The target is an ESAT-6-like protein from Nocardia: MVPEEIRAVGQFVADIARQLRSGLNSASSDVAALLADGWRGDASNEFFGGWTELRDGGVKILQALDVMTERLGVQANSYQATDDSTSQQFPSLNLHL

The starting nanobody, numbered sequentially rather than by an antibody scheme: QVQLVESGGGMVQPGGSLRLSCAASGFALIIFIMSWVRRAPGKGPEWVSTINVENGTTNYADSVKGRFTISRDNAKNTLYLQMNSLKPEDTALYYCAALDIDGRPLHWGQGTQVTVSS

The two are predicted to dock like this:
């Protein structure tokens, strides 16, 4: 009971984190394309500011979900989405953000 | 459509300077964490520098701190690496990369060669 029900909640949290991670990365690409079209002015600056706040908040949520997933005995899904072609060309860049 | 193109490499004597450029097209580079990565002959990739999206916070590998400066010009959609006090150890193929929120490369160019020798 306890291990299985706890594991099931951990998998649910990991799935939410995976979906949020995918959504943020997809939205980043869309926003980057939008701002590349020469949209300039106060509206675009306000939009960029709002996007930055959304992205920072999303990253904080992902960090919290990863901690919860680990505490529930499930591996955080940042390891489960490995892209082998990129990893082989640029293996594990140790980036300091 | 989406492209990163590095330039500005070349041959230079020890102690010299070079400025690398990375022109982005098809996307606004300010949206991504941008990074310079180098690959020396016979070695794996080595992270050099990163510039963050928020306040433009920069980070450098210890081997280049104080000698290299990463910057960007958002109006030109271009990333730069100013390299001063170059050493033979800096000889490498230099790439720029746009990173996703996990720090994984999404886009990268073909690289520009830097050769530091007497």
């Amino acid at each position: 009971m306890v291990p299985e029900e706890i594991r099931a909640v951990g998998q649910f949290v990991a799935d939410i984190a995976r979906q949020l991670r995918s959504g943020l990365n997809s939205a980043s690409s869309d926003v980057a394309a939008l701002l590349a079209d020469g949209w300039r002015g106060d509206a675009s600056n306000e939009f960029f500011g709002g996007w930055t706040e959304l992205r920072d908040g999303g990253v904080k949520i992902l960090q919290a979900l990863d901690v919860m997933t680990e505490r529930l005995g499930v591996q955080a899904n940042s390891y489960q989405a490995t892209d082998d072609s990129t990893s082989q060309q640029f293996p594990s860049l140790n980036l300091h953000l | 459509q989406v492209q990163l193109v590095e330039s500005g490499g070349g041959m230079v004597q020890p102690g010299g300077s070079l400025r690398l450029s990375c022109a982005a097209s098809g996307f606004a580079l300010i949206i991504f964490i941008m990074s310079w990565v180098r690959r020396a002959p016979g070695k794996g990739p080595e992270w050099v520098s990163t510039i963050n999206v928020e306040n433009g916070t920069t980070n450098y590998a210890d081997s280049v701190k104080g000698r290299f400066t990463i910057s960007r010009d958002n109006a030109k959609n271009t990333l730069y690496l100013q390299m001063n006090s170059l050493k033979p150890e800096d000889t490498a193929l230099y790439y720029c990369a746009a990173l996703d929120i996990d720090g994984r490369p999404l886009h990268w160019g073909q690289g520009t060669q830097v050769t530091v020798s007497s």

Every structure and binding outcome here comes from computation, not measurement.

## Design 1: S35V/N59Q/P105V

Binder Ser35 and Asn59 graze target Leu95 and His96, respectively, while Pro105 in CDR3 rests against target Thr86 and Phe90. Is S35V/N59Q/P105V expected to improve, impair or maintain binding?

It likely maintains binding, so the starting sequence remains the working design. Val105 keeps the nonpolar contact with target Phe90, which may be enough, although contacts elsewhere with target Gln89, Pro91 and Arg55 are lost.

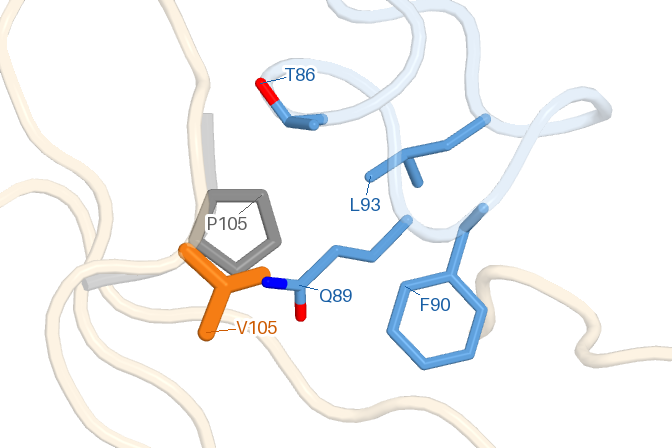
P105V is shown with the old side chain in gray, the new one in orange, and target Thr86, Gln89, Phe90 and Leu93 in blue. In every panel, a dashed line is a polar contact in that particular model; the discussion ignores those that don't recur across predictions.

## Design 2: R104K

Arg104 in CDR3 hydrogen-bonds to the backbone of target Ser78. Does the R104K variant lose predicted affinity?

No, predicted affinity is preserved, and the working design stays unchanged. Lys104 keeps the charge but finds no steady partner, and binder Pro105 leaves target Thr86. The hydrogen bond appears dispensable.

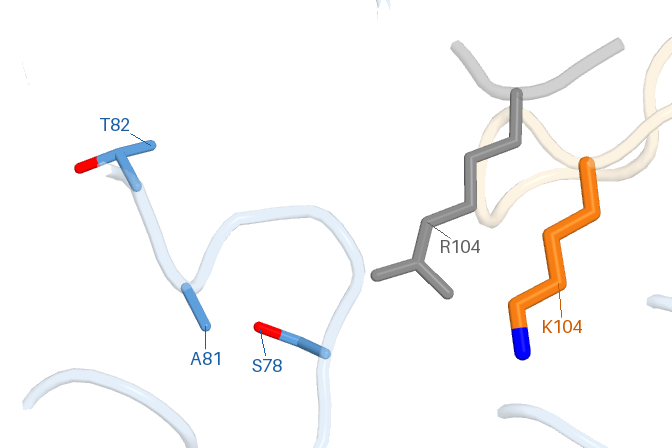
R104K is shown beside target Ser78, Ala81 and Thr82.

## Design 3: I101M

Ile101 in CDR3 nestles against target Arg21, Leu24 and Asn25, with a backbone hydrogen bond to Asn25. Is I101M a predicted improvement over the working design?

No, it is a large predicted step backward and is dropped. The binder cannot be placed reliably, so its contacts are unknown. The site may need isoleucine's compact, branched shape, which flexible methionine lacks.

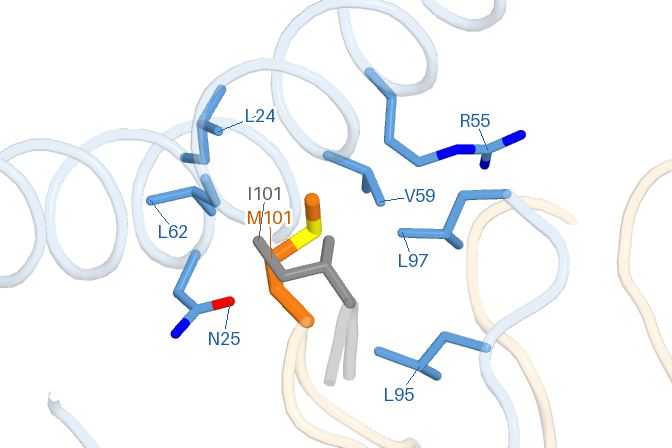
I101M is shown with target residues including Leu24, Asn25, Arg55 and Val59.

## Design 4: G26Y/E54T/G103L

Gly26 in CDR1 skims target Ala33 and Ala36, Glu54 in CDR2 lies against the like-charged target Asp56, and Gly103 in CDR3 grazes target Leu95. Does G26Y/E54T/G103L strengthen the binder's modelled hold?

Yes, predicted binding strengthens, and this becomes the working design. Thr54 meets target Thr52 and hydrogen-bonds to Asp56, Leu103 lies against target Leu95 and Leu97, and Tyr26 only skims the same alanines. Relief of charge repulsion and added hydrophobic contact are both plausible causes, but no edit can be credited alone.

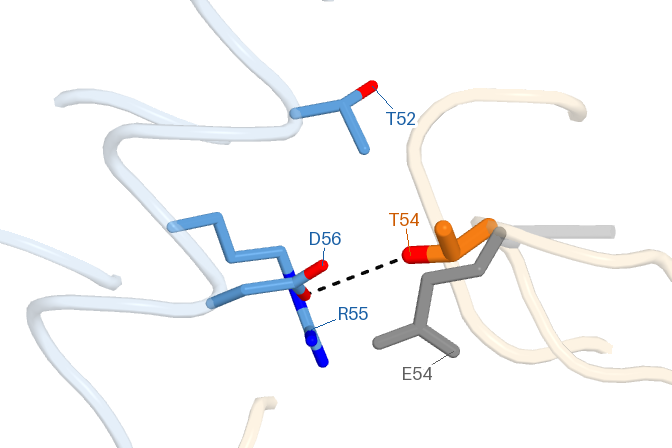
E54T is shown beside target Thr52, Arg55 and Asp56.

## Design 5: F32W/D102S/P105L

Phe32 in CDR1 covers target Ser28 and Ala32. In CDR3, Asp102 forms a salt bridge with target Arg21, and Pro105 meets target Phe90. Does F32W/D102S/P105L damage predicted binding?

It does, severely, and the edits are discarded. No dependable pose emerges. Serine cannot keep the salt bridge and tryptophan may crowd the target helix, but the effects cannot be separated.

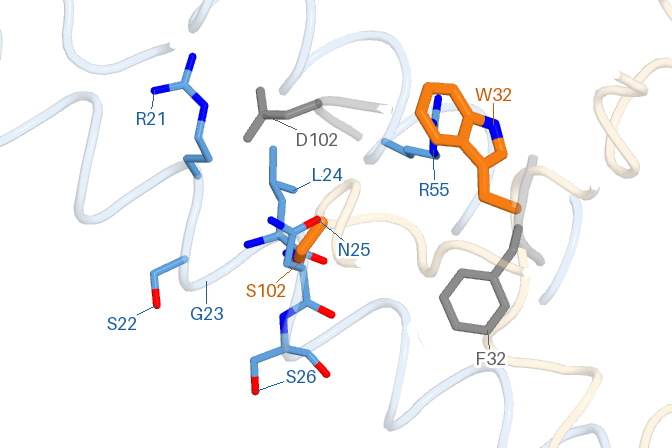
F32W/D102S is laid onto the earlier design's pose, near target Arg21, Leu24 and Asn25.

## Design 6: I33R/D100Q/R104S

Ile33 in CDR1 brushes target Arg55. In CDR3, Asp100 rests on target Asn25, and Arg104 grazes target Gln80 and Thr82. Is I33R/D100Q/R104S predicted to be a better, worse or equivalent binder?

It is a far worse binder in the prediction and is set aside. Its placement is uncertain. Arg33 might repel target Arg55, though either other edit could contribute.

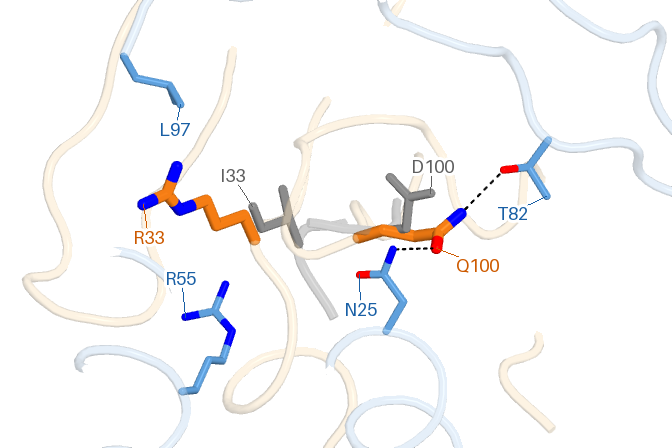
I33R/D100Q is shown with target Asn25, Arg55, Thr82 and Leu97.

## Design 7: I31V

Ile31 in CDR1 contacts target Ser28, Val31, Ala32, Leu35 and Phe48. Is I31V expected to improve, impair or maintain binding?

It is expected to improve binding and joins the working design. Binder Val31 keeps target Ser28, Val31 and Ala32 but gives up Leu35 and Phe48. The contacts alone do not explain the gain; perhaps the shorter side chain fits more easily against the helix.

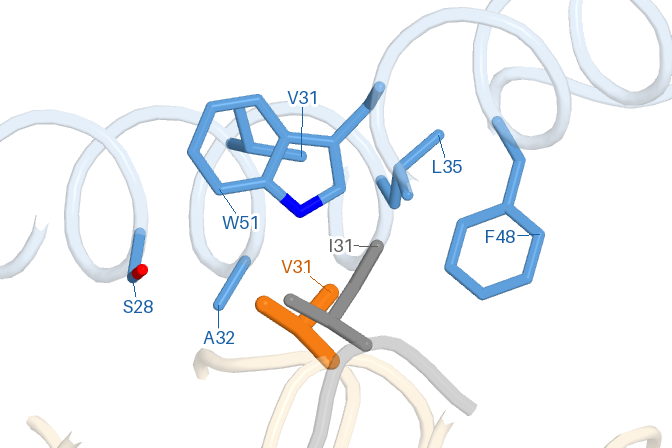
I31V is shown among target Ser28, Val31, Ala32, Leu35, Phe48 and Trp51.

## Design 8: D102L

Asp102 in CDR3 pairs its negative charge with target Arg21. Does the D102L variant lose predicted affinity?

Yes, predicted affinity falls sharply, so aspartate stays. Leu102 lies against target Arg21 and Ser78 but cannot form a salt bridge. Because this edit comes alone, it suggests that nonpolar contact is a poor substitute for the charge pair.

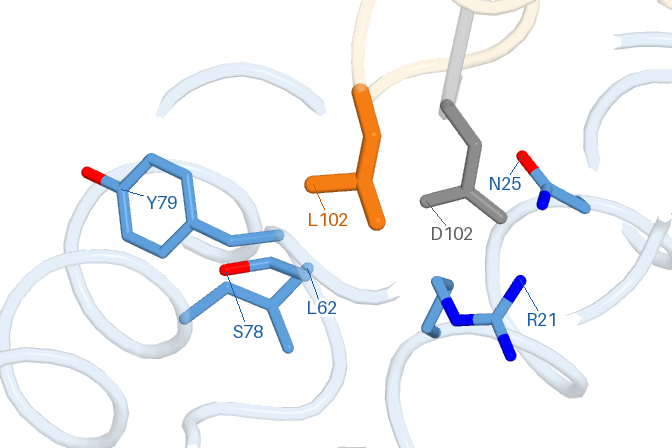
D102L is shown with target residues including Arg21, Ser78 and Tyr79.

## Design 9: S35M/D100S/L103I

Binder Ser35 has no steady target partner, Asp100 meets target Asn25, and Leu103 now only brushes target Leu93 and Leu95. Is S35M/D100S/L103I a predicted improvement over the working design?

No, it is a major predicted setback and is not kept. There is no trustworthy pose to explain why. Methionine may be too bulky at position 35, or the other edits may reshape CDR3.

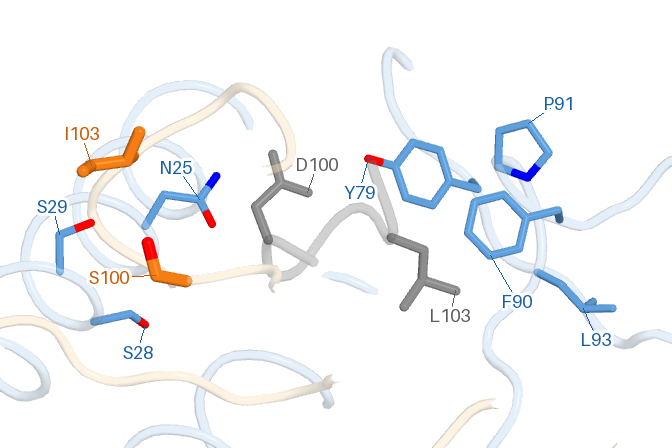
D100S/L103I is laid onto the earlier design's pose, with target Asn25, Ser28, Phe90 and Leu93.

## Design 10: S35T

Ser35, at the end of CDR1, makes no lasting contact with the target. Does S35T strengthen the binder's modelled hold?

No, predicted binding stays roughly where it was, and serine is retained. Thr35 just reaches target Leu95, so its extra methyl group probably buries too little surface to matter.

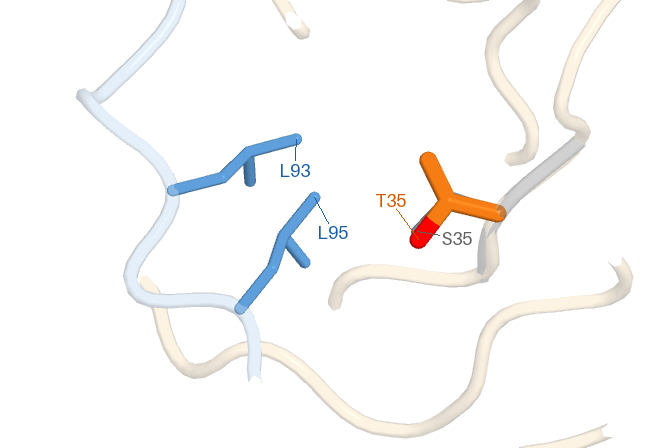
S35T is shown near target Leu93 and Leu95, with the old binder laid onto the new pose.

## Design 11: L103R

Leu103 in CDR3 lightly touches target Leu93 and Leu95. Does L103R damage predicted binding?

It does not; predicted binding is stable, and the working design keeps leucine. Arg103 finds no steady partner. The pose shifts, and target Leu95 trades binder Trp47 for binder Tyr95, an exchange of aromatic contacts that may roughly balance.

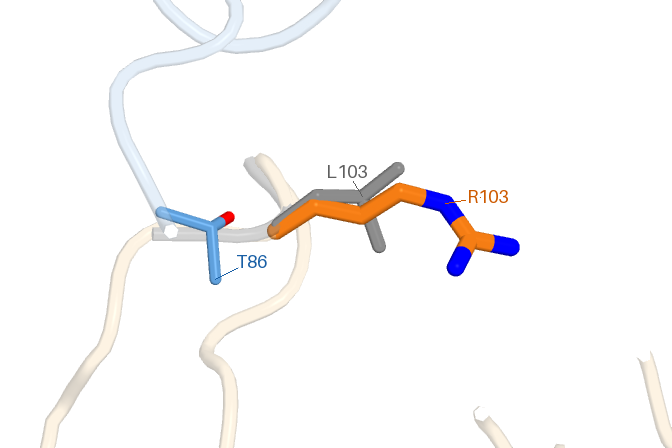
L103R is shown near target Thr86, with the old binder laid onto the new pose.

## Design 12: L99Y

Leu99 in CDR3 has no persistent target contact in the working design. Is L99Y predicted to give a better, worse or equivalent binder?

The prediction is a much worse binder, so leucine stays. No convincing pose is found, and contacts offer no explanation. Leu99 may support the shape of CDR3 in a space that cannot take a tyrosine ring.

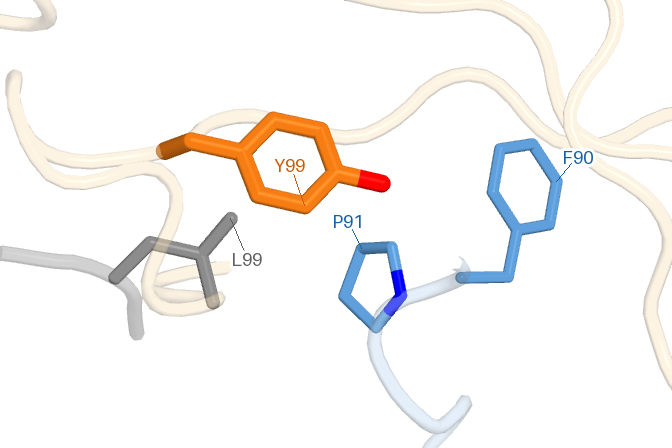
L99Y is shown with target Phe90 and Pro91.

## Design 13: T54Y

Thr54 in CDR2 touches target Thr52 and Asp56, hydrogen-bonding to the latter. Is T54Y expected to improve, impair or maintain binding?

It is expected to improve binding and is carried forward. Tyr54 hydrogen-bonds to target Trp51 and lies along Thr52 and Arg55. Binder Val31 also gains target Trp51, and binder Ile101 gains target Arg55, while binder Asp100 leaves target Asn25. The ring probably offers the helix a broader surface while still supplying a hydroxyl.

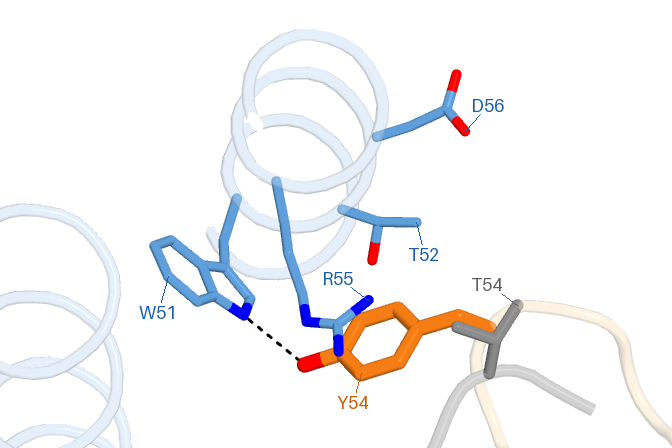
T54Y is shown beside target Trp51, Thr52, Arg55 and Asp56.

## Design 14: V31M/F32L/Y54Q

Binder Val31 and Phe32 share target Ser28 and Ala32, the valine also reaching target Val31 and Trp51. Binder Tyr54 engages target Trp51, Thr52 and Arg55. Does V31M/F32L/Y54Q lose predicted affinity?

Yes, much of the predicted affinity is lost, and the edits are dropped. The complex cannot be modelled with confidence. Removing the aromatic rings and lengthening residue 31 could each spoil the fit against the helices.

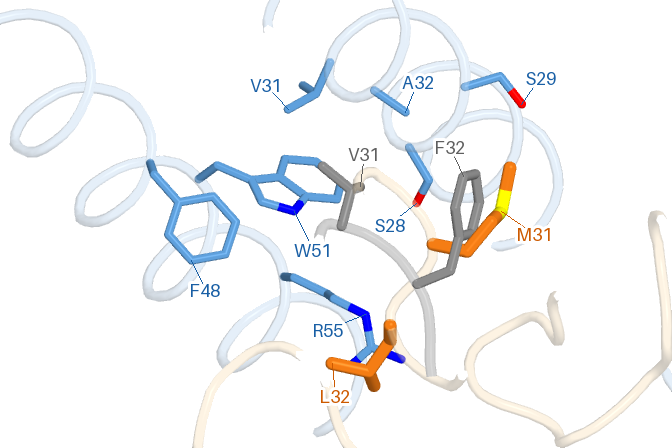
V31M/F32L is laid onto the earlier design's pose, near target Ser28, Val31, Ala32 and Trp51.

## Design 15: A28I/I101L/L103G

Ala28 in CDR1 makes a backbone-to-backbone hydrogen bond with target Ala32 and touches Leu35. Binder Ile101 contacts target Leu24, Asn25, Arg55 and Val59, and binder Leu103 meets target Leu95. Does A28I/I101L/L103G strengthen the modelled hold?

No, predicted binding gets far weaker, and the working design stands. In a different pose, Ile28 makes a backbone hydrogen bond to target Arg55. Leu101 makes such bonds to target Arg21 and Asn25 and leans on Arg21 and Leu24, while Gly103 grazes target Gln89. Bulk at position 28 may block the close backbone approach, but no edit is isolated.

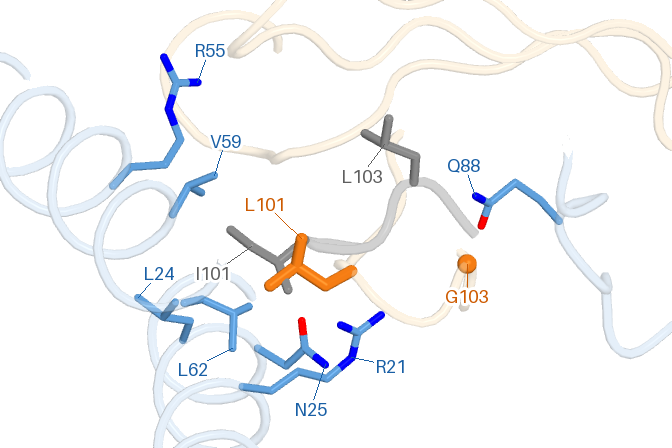
I101L/L103G is shown with target residues including Arg21, Leu24, Asn25 and Arg55.

## Design 16: F32H

Phe32 in CDR1 lies over target Ser28 and Ala32. Does F32H damage predicted binding?

It does not; predicted binding holds steady, and phenylalanine is retained. His32 covers the same residues, suggesting that another flat ring can serve. Elsewhere, binder Asp100 regains target Asn25, binder Ile101 trades target Arg55 and Val59 for Arg21, and binder Val31 loses target Trp51.

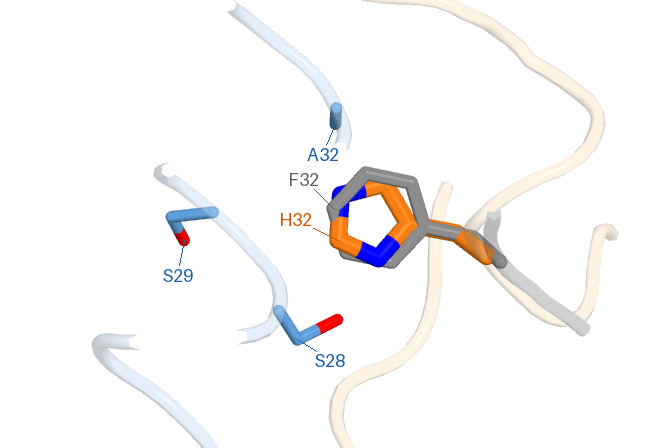
F32H is shown beside target Ser28, Ser29 and Ala32.

## Design 17: N52Y/Y54L/R104I

In CDR2, Asn52 meets target Leu97, while Tyr54 hydrogen-bonds to target Trp51 and contacts Thr52 and Arg55. Arg104 in CDR3 skims target Tyr79 and Ala81. Is N52Y/Y54L/R104I predicted to be a better, worse or equivalent binder?

It is predicted to be far worse and is not kept. No reliable pose emerges. Leucine lacks tyrosine's ring and hydroxyl, a plausible cost at position 54, though the other edits may share the blame.

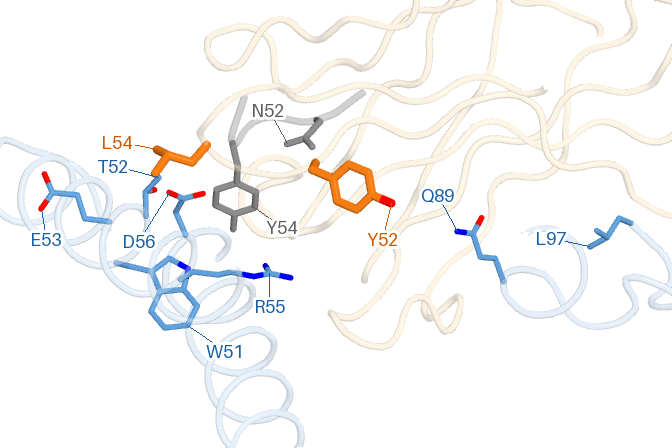
N52Y/Y54L is shown with target residues including Trp51, Thr52, Arg55 and Leu97.

## What the predictions favor

The best design overall carries G26Y/I31V/E54Y/G103L relative to the start: QVQLVESGGGMVQPGGSLRLSCAASYFALIVFIMSWVRRAPGKGPEWVSTINVYNGTTNYADSVKGRFTISRDNAKNTLYLQMNSLKPEDTALYYCAALDIDLRPLHWGQGTQVTVSS

Its predicted binding is far better than that of the starting design, and its interface is modelled with moderate confidence.

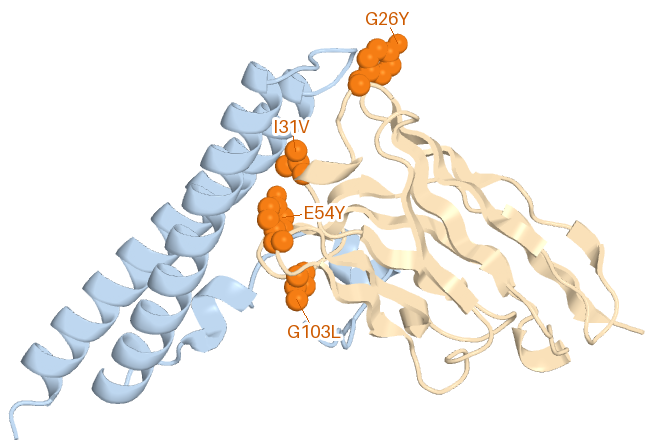
The whole final complex is shown with the target in pale blue, the binder in pale orange, and side chains that differ from the start as orange spheres.

Against the target's helices, the predictions favor a compact CDR1: Ala28 with its backbone bonded to target Ala32, valine at 31, and a flat ring such as phenylalanine or histidine at 32. In CDR2 they favor tyrosine at 54, reaching target Trp51, Thr52 and Arg55 without placing a negative charge beside Asp56. In CDR3 they favor isoleucine at 101 against target Leu24 and Asn25, and aspartate at 102 paired with target Arg21.

The target's C-terminal loop meets mostly nonpolar side chains. Binder Val37, Pro45, Tyr95, Pro105 and Trp108 surround target Phe90, while binder Trp47 and Leu103 meet target Leu95. The binder tolerates threonine at 35, arginine at 103 and lysine at 104, without predicted gain.

The predictions argue against methionine at 101, leucine in place of the charge at 102, and tyrosine at 99, even though the leucine there has no steady target contact. Bulkier residues at 28, 31, 32, 35 or 52, and arginine at 33, also call for caution, although they fare poorly only in combinations that leave the cause open.